# Reading a minibinder's interface with Immunity protein 35

A histidine stands out among the arginines at this site on Immunity protein 35. It sits on a helix, beside a strand whose backbone offers hydrogen bonds to our 94-residue minibinder. Every structure and binding outcome here comes from prediction, and none has been measured.

Target: MTAAPSPNLHSVGLGTPSAPTFEQELCELVLDTAPRLFAVVQVSDEGLADADGWVVAWGFANGDGSAHVIGIDGRARLTLSSPDRAVRHFAGRPGITSRLIWLAQPGAATTSRAEAA

Starting design: SLLLPKKFKTVDDAIKAIEKTLNKAAKESKKYDKKELEKEYAKVTKKMKDLLISAMKSPGAYLEIIAPAGIVVAAEVKKDGDIYLTIYRDPSLQ

The two are predicted to dock like this:
């Protein structure tokens, strides 16, 4: 919402919080700057009745279009010029196709202090 | 480090250097089964080869594989196609 207000114009008055806490501000910062997450999946027999799939890597896209990718076992770590390149690095064997699957942007964040409570 | 940063022009030459370095590390290990290390290092070498072949088609990638006994195999494929390879132990890795 809009929030440069004088208290005498649009501010909710006494009895309600008028400003976020520092923890709320940190959560909002994280939500506003979160990279887009994706997985690389391999699919066997795509288009057939017995098709199967599994995750081979997780990654995130940076604001400049580059990506960081980590293989599912944590052993391969890649920095790539774009997320689409990740599919090529995890192409698999003949009969296996690789796909990029994006997660929705997160809608909430919590601090470590809240998790520990 | 096990291999100081070194430039290679081809994937084959970089892979030969990885094989030589990891084979030496497997033979020198006191804590791990040497045959098991050799098997795992062969998998790391094959995986890095596949990654390097792919990266040569789209240069400008940085690639790391964590190998057993805390070894990191790191390669950067520069835009001109040169491969910079470093292999080292990371004490923070188990």
């Amino acid at each position: 919402m809009t929030a440069a207000p004088s208290p005498n114009l649009h501010s909710v008055g006494l009895g309600t919080p008028s400003a976020p806490t520092f923890e709320q501000e940190l959560c909002e910062l994280v939500l506003d700057t979160a990279p887009r997450l994706f997985a690389v999946v391999q699919v066997s027999d795509e288009g057939l009745a017995d098709a199967d799939g599994w995750v081979v890597a997780w990654g995130f896209a940076n604001g400049d279009g580059s990506a960081h990718v980590i293989g599912i076992d944590g052993r391969a770590r890649l920095t790539l010029s774009s997320p689409d390149r990740a599919v090529r690095h995890f192409a698999g064997r003949p009969g296996i196709t690789s796909r990029l699957i994006w997660l929705a942007q997160p809608g909430a964040a919590t601090t470590s202090r809240a998790e520990a409570a | 480090s096990l291999l100081l940063p070194k430039k290679f022009k081809t994937v084959d030459d970089a892979i030969k250097a990885i094989e030589k370095t990891l084979n030496k590390a497997a033979k020198e290990s006191k804590k791990y089964d040497k045959k098991e290390l050799e098997k795992e290092y062969a998998k790391v070498t094959k995986k890095m080869k596949d990654l390097l072949i792919s990266a040569m088609k789209s240069p400008g990638a940085y690639l790391e594989i964590i190998a057993p006994a805390g070894i990191v195999v790191a390669a950067e494929v520069k835009k001109d196609g040169d491969i910079y390879l470093t292999i080292y132990r990371d004490p923070s890795l188990q």

At the start, the binder's second strand pairs with the target's R75, R77 and T79. Its second helix rests against that histidine, H89, and the following loop reaches target R85 and R88. All substitutions are in the binder, and each trial is made on, and compared with, the best design so far.

## 1. A55S

A55, on the second helix, grazes target H89. In which direction does A55S shift affinity?

Prediction: Neither; affinity is likely unchanged, and alanine stays. Serine also grazes H89. Binder L51 gains contact with target L78 while binder S58 loses its hydrogen bond to R88, perhaps an even trade.

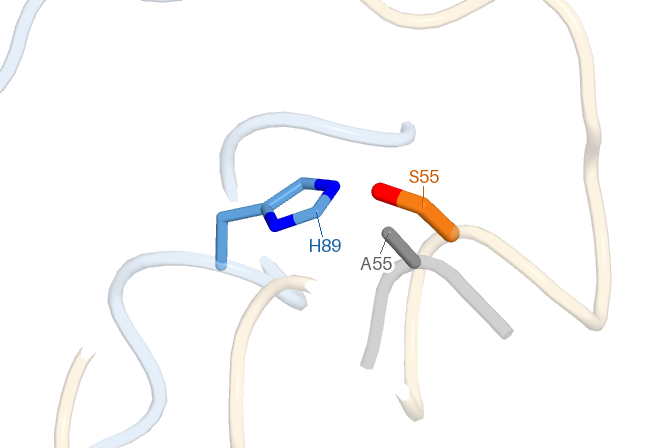
A55S beside target H89, with the old side chain gray, the new one orange and the target blue. Throughout, dashed lines are the polar contacts of just the one model drawn; the description keeps to bonds found in a majority of the models.

## 2. L51V, S58E and I66N

Helix residue L51 leans on target H89, and loop residue S58 hydrogen-bonds to target R85 and R88. Strand residue I66 pairs with the backbone of target R75 and lies against R75 and R77. How do L51V, S58E and I66N look for binding?

Prediction: Poor; modelled binding deteriorates, and the set is dropped. No reliable bound arrangement emerges. Reduced nonpolar contact at 51 or 66 could be responsible, but the effects cannot be separated.

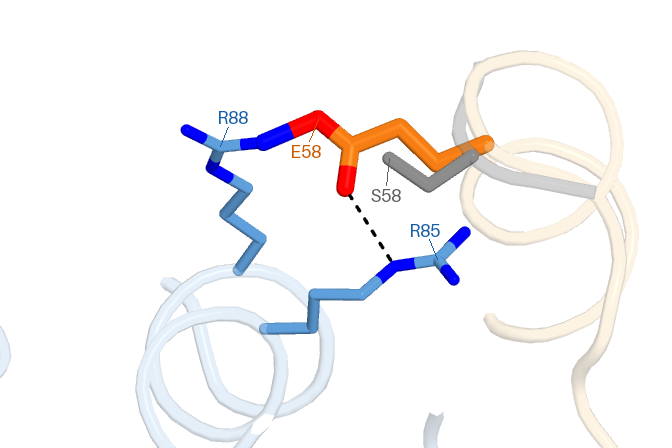
S58E with target R85 and R88.

## 3. L51S, S54W and Y62S

L51 and its helix neighbour S54 touch target H89, while strand residue Y62 meets target T79 through backbone and side chain. Would we regret ordering L51S, S54W and Y62S together?

Prediction: Not really; expected binding is about the same, though the set is not kept. S51 only brushes H89, W54 rests on target R88, and S62 retains the backbone bond. Binder K47 gains a hydrogen bond to H89's backbone as S58 loses its bond to R88. Gains may offset losses.

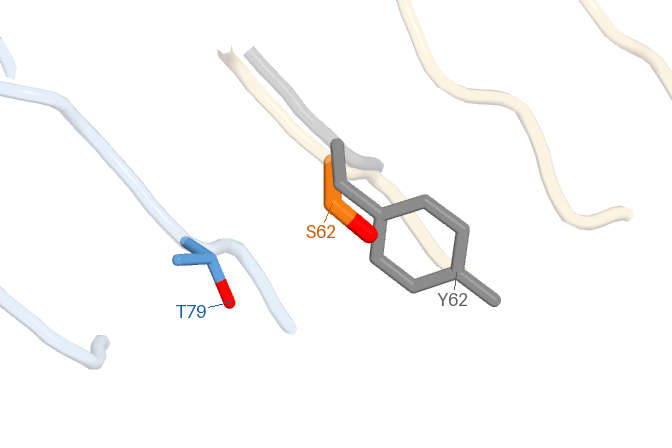
Y62S with target T79.

## 4. Y62Q

Y62 pairs with target T79 and lies against it. With Y62Q, would the binder hold on more firmly?

Prediction: No, about as firmly in the model, so tyrosine stays. Glutamine preserves both interactions, suggesting that the aromatic ring is dispensable.

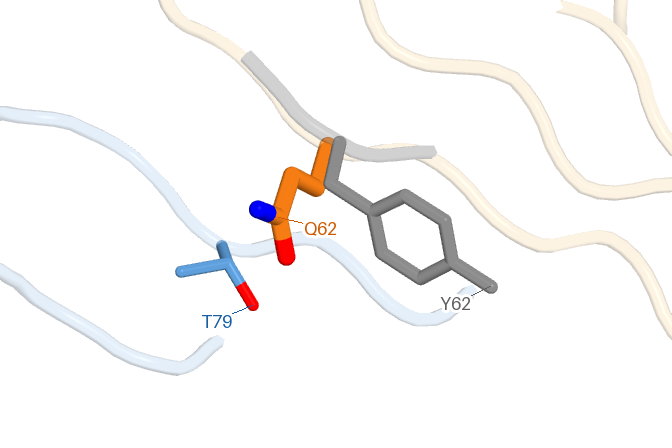
Y62Q with target T79.

## 5. E64I

E64, on the second strand, lies against target R77, pairs with its backbone and forms a salt bridge with it. Which way does E64I move affinity?

Prediction: Downward; affinity likely drops, and glutamate stays. The binder can no longer be placed with confidence. Isoleucine suits strands but carries no charge, so the missing salt bridge is a plausible cause.

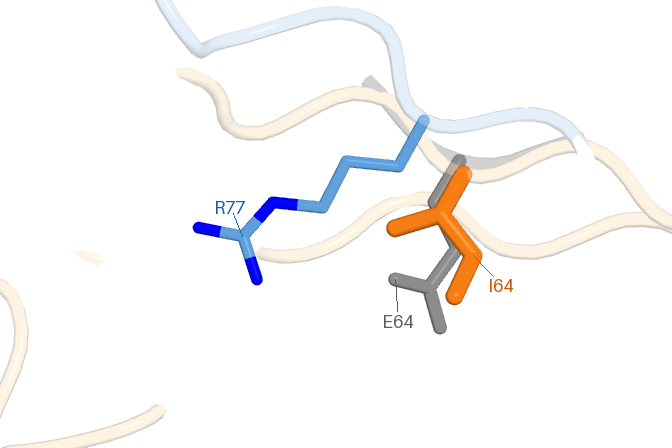
E64I with target R77.

## 6. L51K, S54T and L63R

L51 and S54 contact target H89, and strand residue L63 sits against target L78. How does the combination of L51K, S54T and L63R look?

Prediction: Poor; computed binding weakens, and the set is discarded. There is no dependable complex to inspect. Replacing leucines with charged residues may disrupt a nonpolar patch, although no single substitution can be blamed.

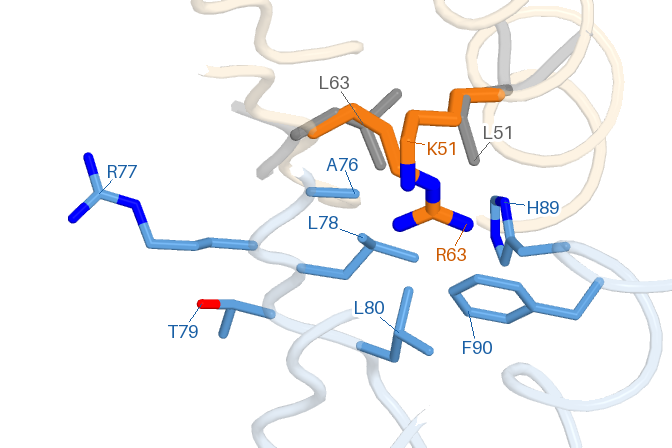
L63R and L51K overlaid on the earlier design's pose, near target L78, H89 and F90.

## 7. A67S

A67, on the second strand, has no consistent contact with the target. Is A67S an order we would regret?

Prediction: Not really; predicted binding is unchanged, and alanine remains. Serine just reaches target R75, apparently too lightly to matter.

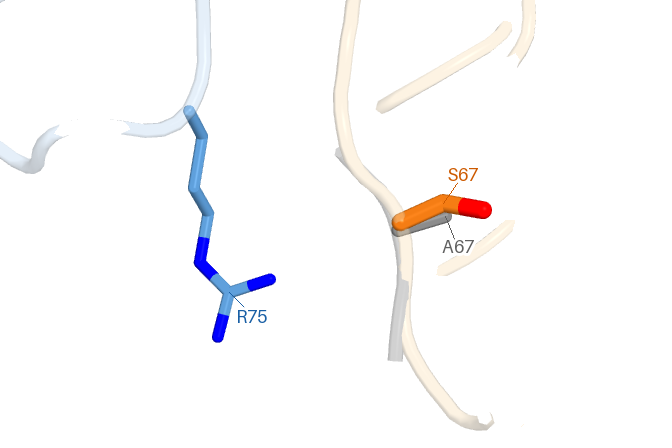
A67S with target R75.

## 8. L63P

L63 meets target L78, leucine against leucine. Would L63P give a firmer hold?

Prediction: No, a looser one is expected, and leucine stays. The model finds no convincing placement. Proline offers less nonpolar reach and lacks a backbone amide hydrogen, so it may spoil both the contact and the strand.

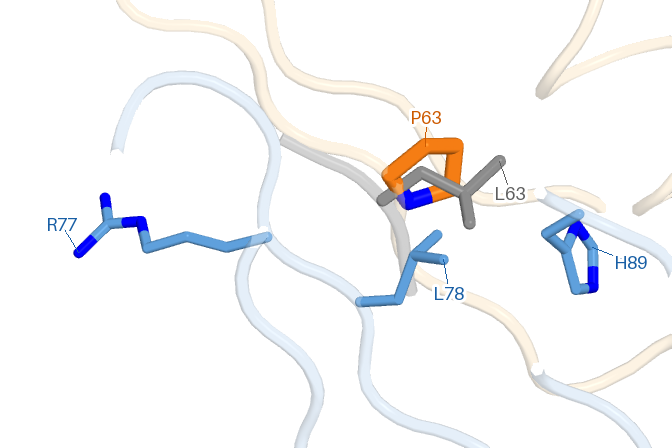
L63P with target R77, L78 and H89.

## 9. S54T

S54 rests against target H89 from the second helix. In which direction does S54T alone shift affinity?

Prediction: Upward; affinity likely rises by a large margin, making this the best design so far. T54 contacts both R88 and H89 on the target, and binder L51 now reaches target L78. The added methyl group probably fills space against the target helix while the hydroxyl is preserved. Evidently its companions in trial 6 masked this benefit.

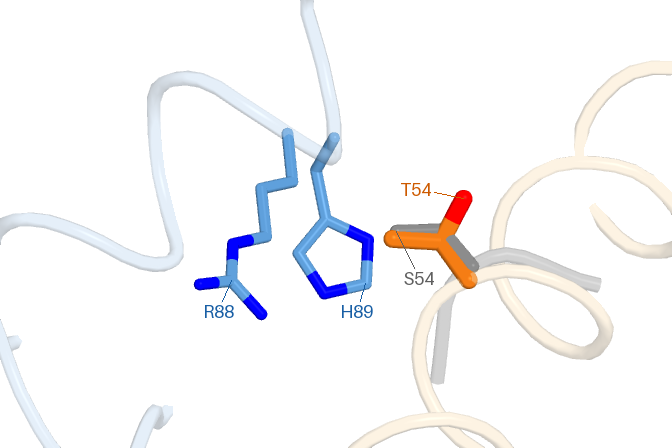
S54T with target R88 and H89.

## 10. D33N, P59K and I66T

Loop residues D33 and P59 make no lasting target contact, whereas I66 pairs with target R75 and lies along R75 and R77. How do D33N, P59K and I66T look for binding?

Prediction: Poor; modelled binding declines, and none is kept. T66 retains the backbone bond but loses the side-chain contacts. Binder L51 also leaves target L78, and S58 loses its hydrogen bond to target R85. Isoleucine may cover the arginines' hydrocarbon stems better, though the loop substitutions could contribute.

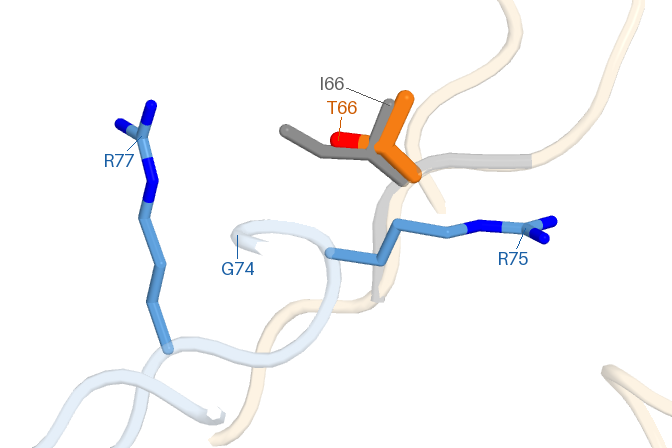
I66T with target G74, R75 and R77.

## 11. T54I

T54 nestles against target R88 and H89. Would we regret ordering T54I?

Prediction: Probably; computed binding gets worse, so threonine stays. Isoleucine touches the same residues, leaving the result unexplained by contacts. Threonine's smaller size or its hydroxyl may suit these polar neighbours.

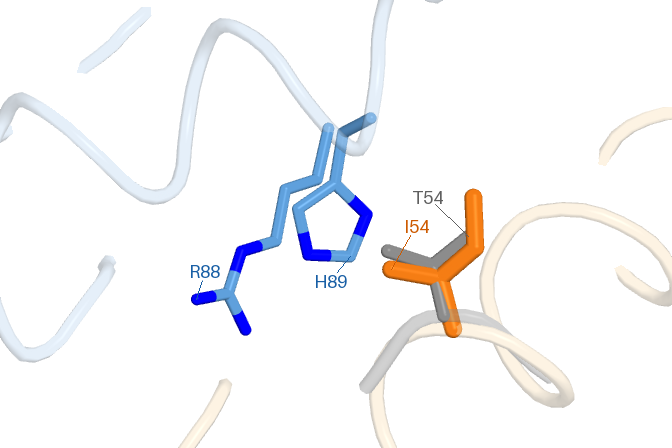
T54I with target R88 and H89.

## 12. Y62M

In the best design so far, Y62 holds target T79 through the backbone alone. Would Y62M tighten the binder's grip?

Prediction: No, the expected grip is about the same, and tyrosine remains. Methionine keeps the bond and adds contact with T79, again suggesting that this side chain matters little.

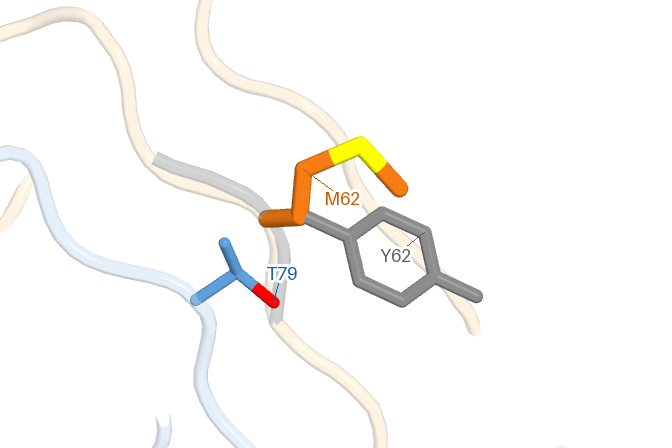
Y62M with target T79.

## 13. L63K

L63 supplies nonpolar contact with target L78. Which way does L63K send affinity?

Prediction: Downward; affinity likely drops steeply, and leucine is retained. No trustworthy bound structure results. Burying a charge beside L78 is probably costly, which also fits the arginine in trial 6.

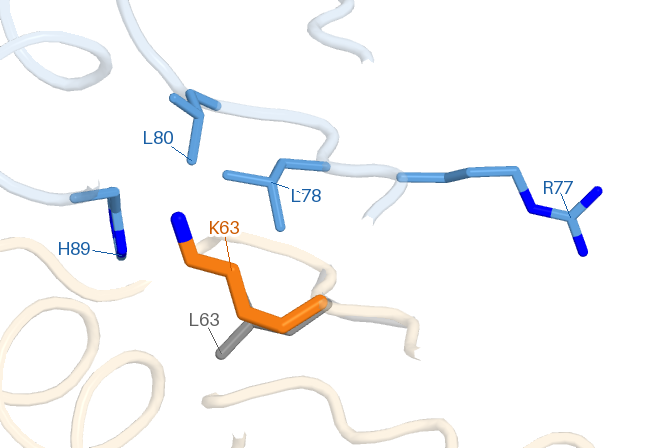
L63K overlaid on the earlier design's pose, with target R77, L78, L80 and H89.

## 14. S58E

Loop residue S58 now touches and hydrogen-bonds to target R85. How does S58E look on its own?

Prediction: Promising; modelled binding improves, and this becomes the best design so far. E58 lies against R85, makes a backbone hydrogen bond to it, and forms salt bridges with target R85 and R88. Complementary charge is the likely reason, so the loss in trial 2 probably involves the other substitutions.

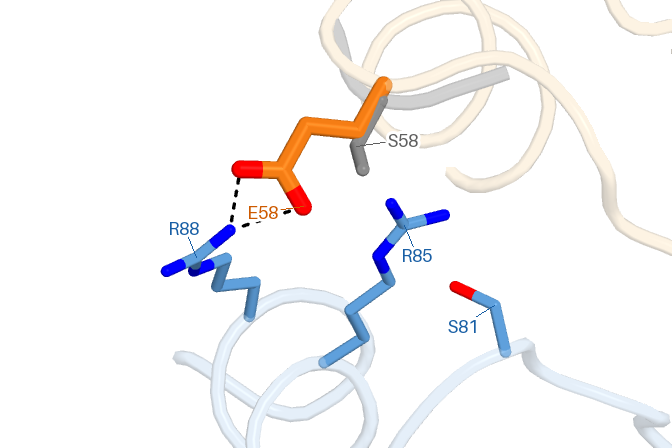
S58E with target S81, R85 and R88.

## 15. L51M, A55G and A61K

L51 contacts target L78 and H89, A55 grazes H89, and strand residue A61 brushes target T79 and L80. With L51M, A55G and A61K, would the binder hold more firmly?

Prediction: No, far less firmly in the model, and the set is dropped. The binder's position becomes uncertain. Glycine might loosen the helix, lysine might crowd the interface, or methionine might fit poorly; the trial cannot distinguish these.

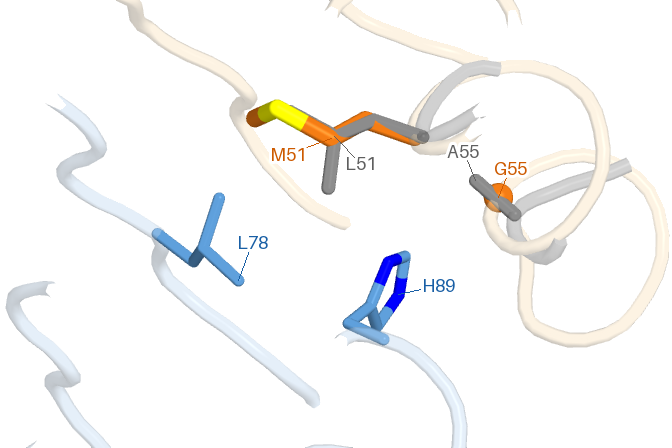
L51M and A55G overlaid on the earlier design's pose, with target L78 and H89.

## 16. K57E, E58G and Y62K

Helix residue K57 has no regular target contact, E58 forms salt bridges with target R85 and R88, and Y62 pairs with target T79. In which direction do K57E, E58G and Y62K shift affinity?

Prediction: Upward; affinity likely rises, and all three are kept. E57 and G58 only skim R85, and the salt bridges from position 58 disappear. K62 keeps the backbone bond and rests on T79, while binder T54 gains a backbone hydrogen bond to R85. Glycine may let the helix settle, or K57E may ease repulsion from the arginines, but no substitution can be credited alone.

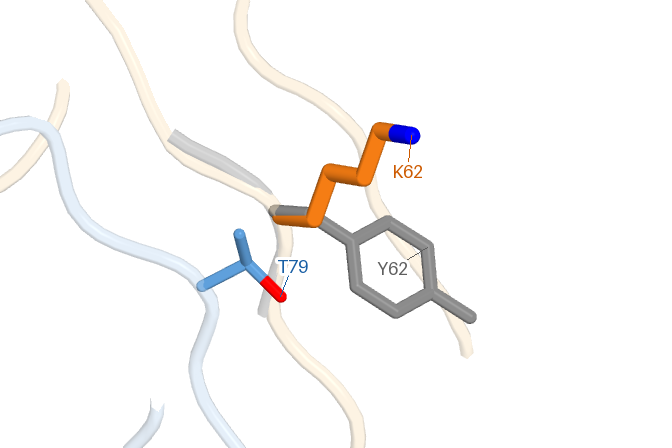
Y62K with target T79.

## What this target wants

The best design overall comes from trial 16. It differs from the start by S54T, K57E, S58G and Y62K, and its predicted binding is far better, with a confidently modelled interface.

Final design: SLLLPKKFKTVDDAIKAIEKTLNKAAKESKKYDKKELEKEYAKVTKKMKDLLITAMEGPGAKLEIIAPAGIVVAAEVKKDGDIYLTIYRDPSLQ

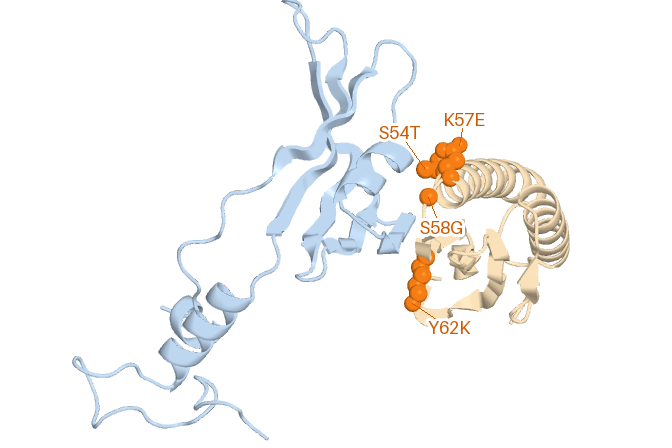
The final complex, with the target pale blue, the binder pale orange and side chains that differ from the start as orange spheres.

The predictions favor a binder strand whose positions 62, 64 and 66 pair with the backbones of target T79, R77 and R75. Position 62 accepts varied side chains. Leucine is preferred at 63 against target L78, glutamate at 64 opposite R77 and, less certainly, isoleucine at 66.

On the binder's helix, they favor threonine at 54 against target R88 and H89. Leucine at 51 spans L78 and H89, though it is never tested alone. Near target R85, glutamate at 58 helps, yet the combination of E57, G58 and K62 fares better still. The predictions argue against positive charge or proline at 63, and against isoleucine at 54 or 64.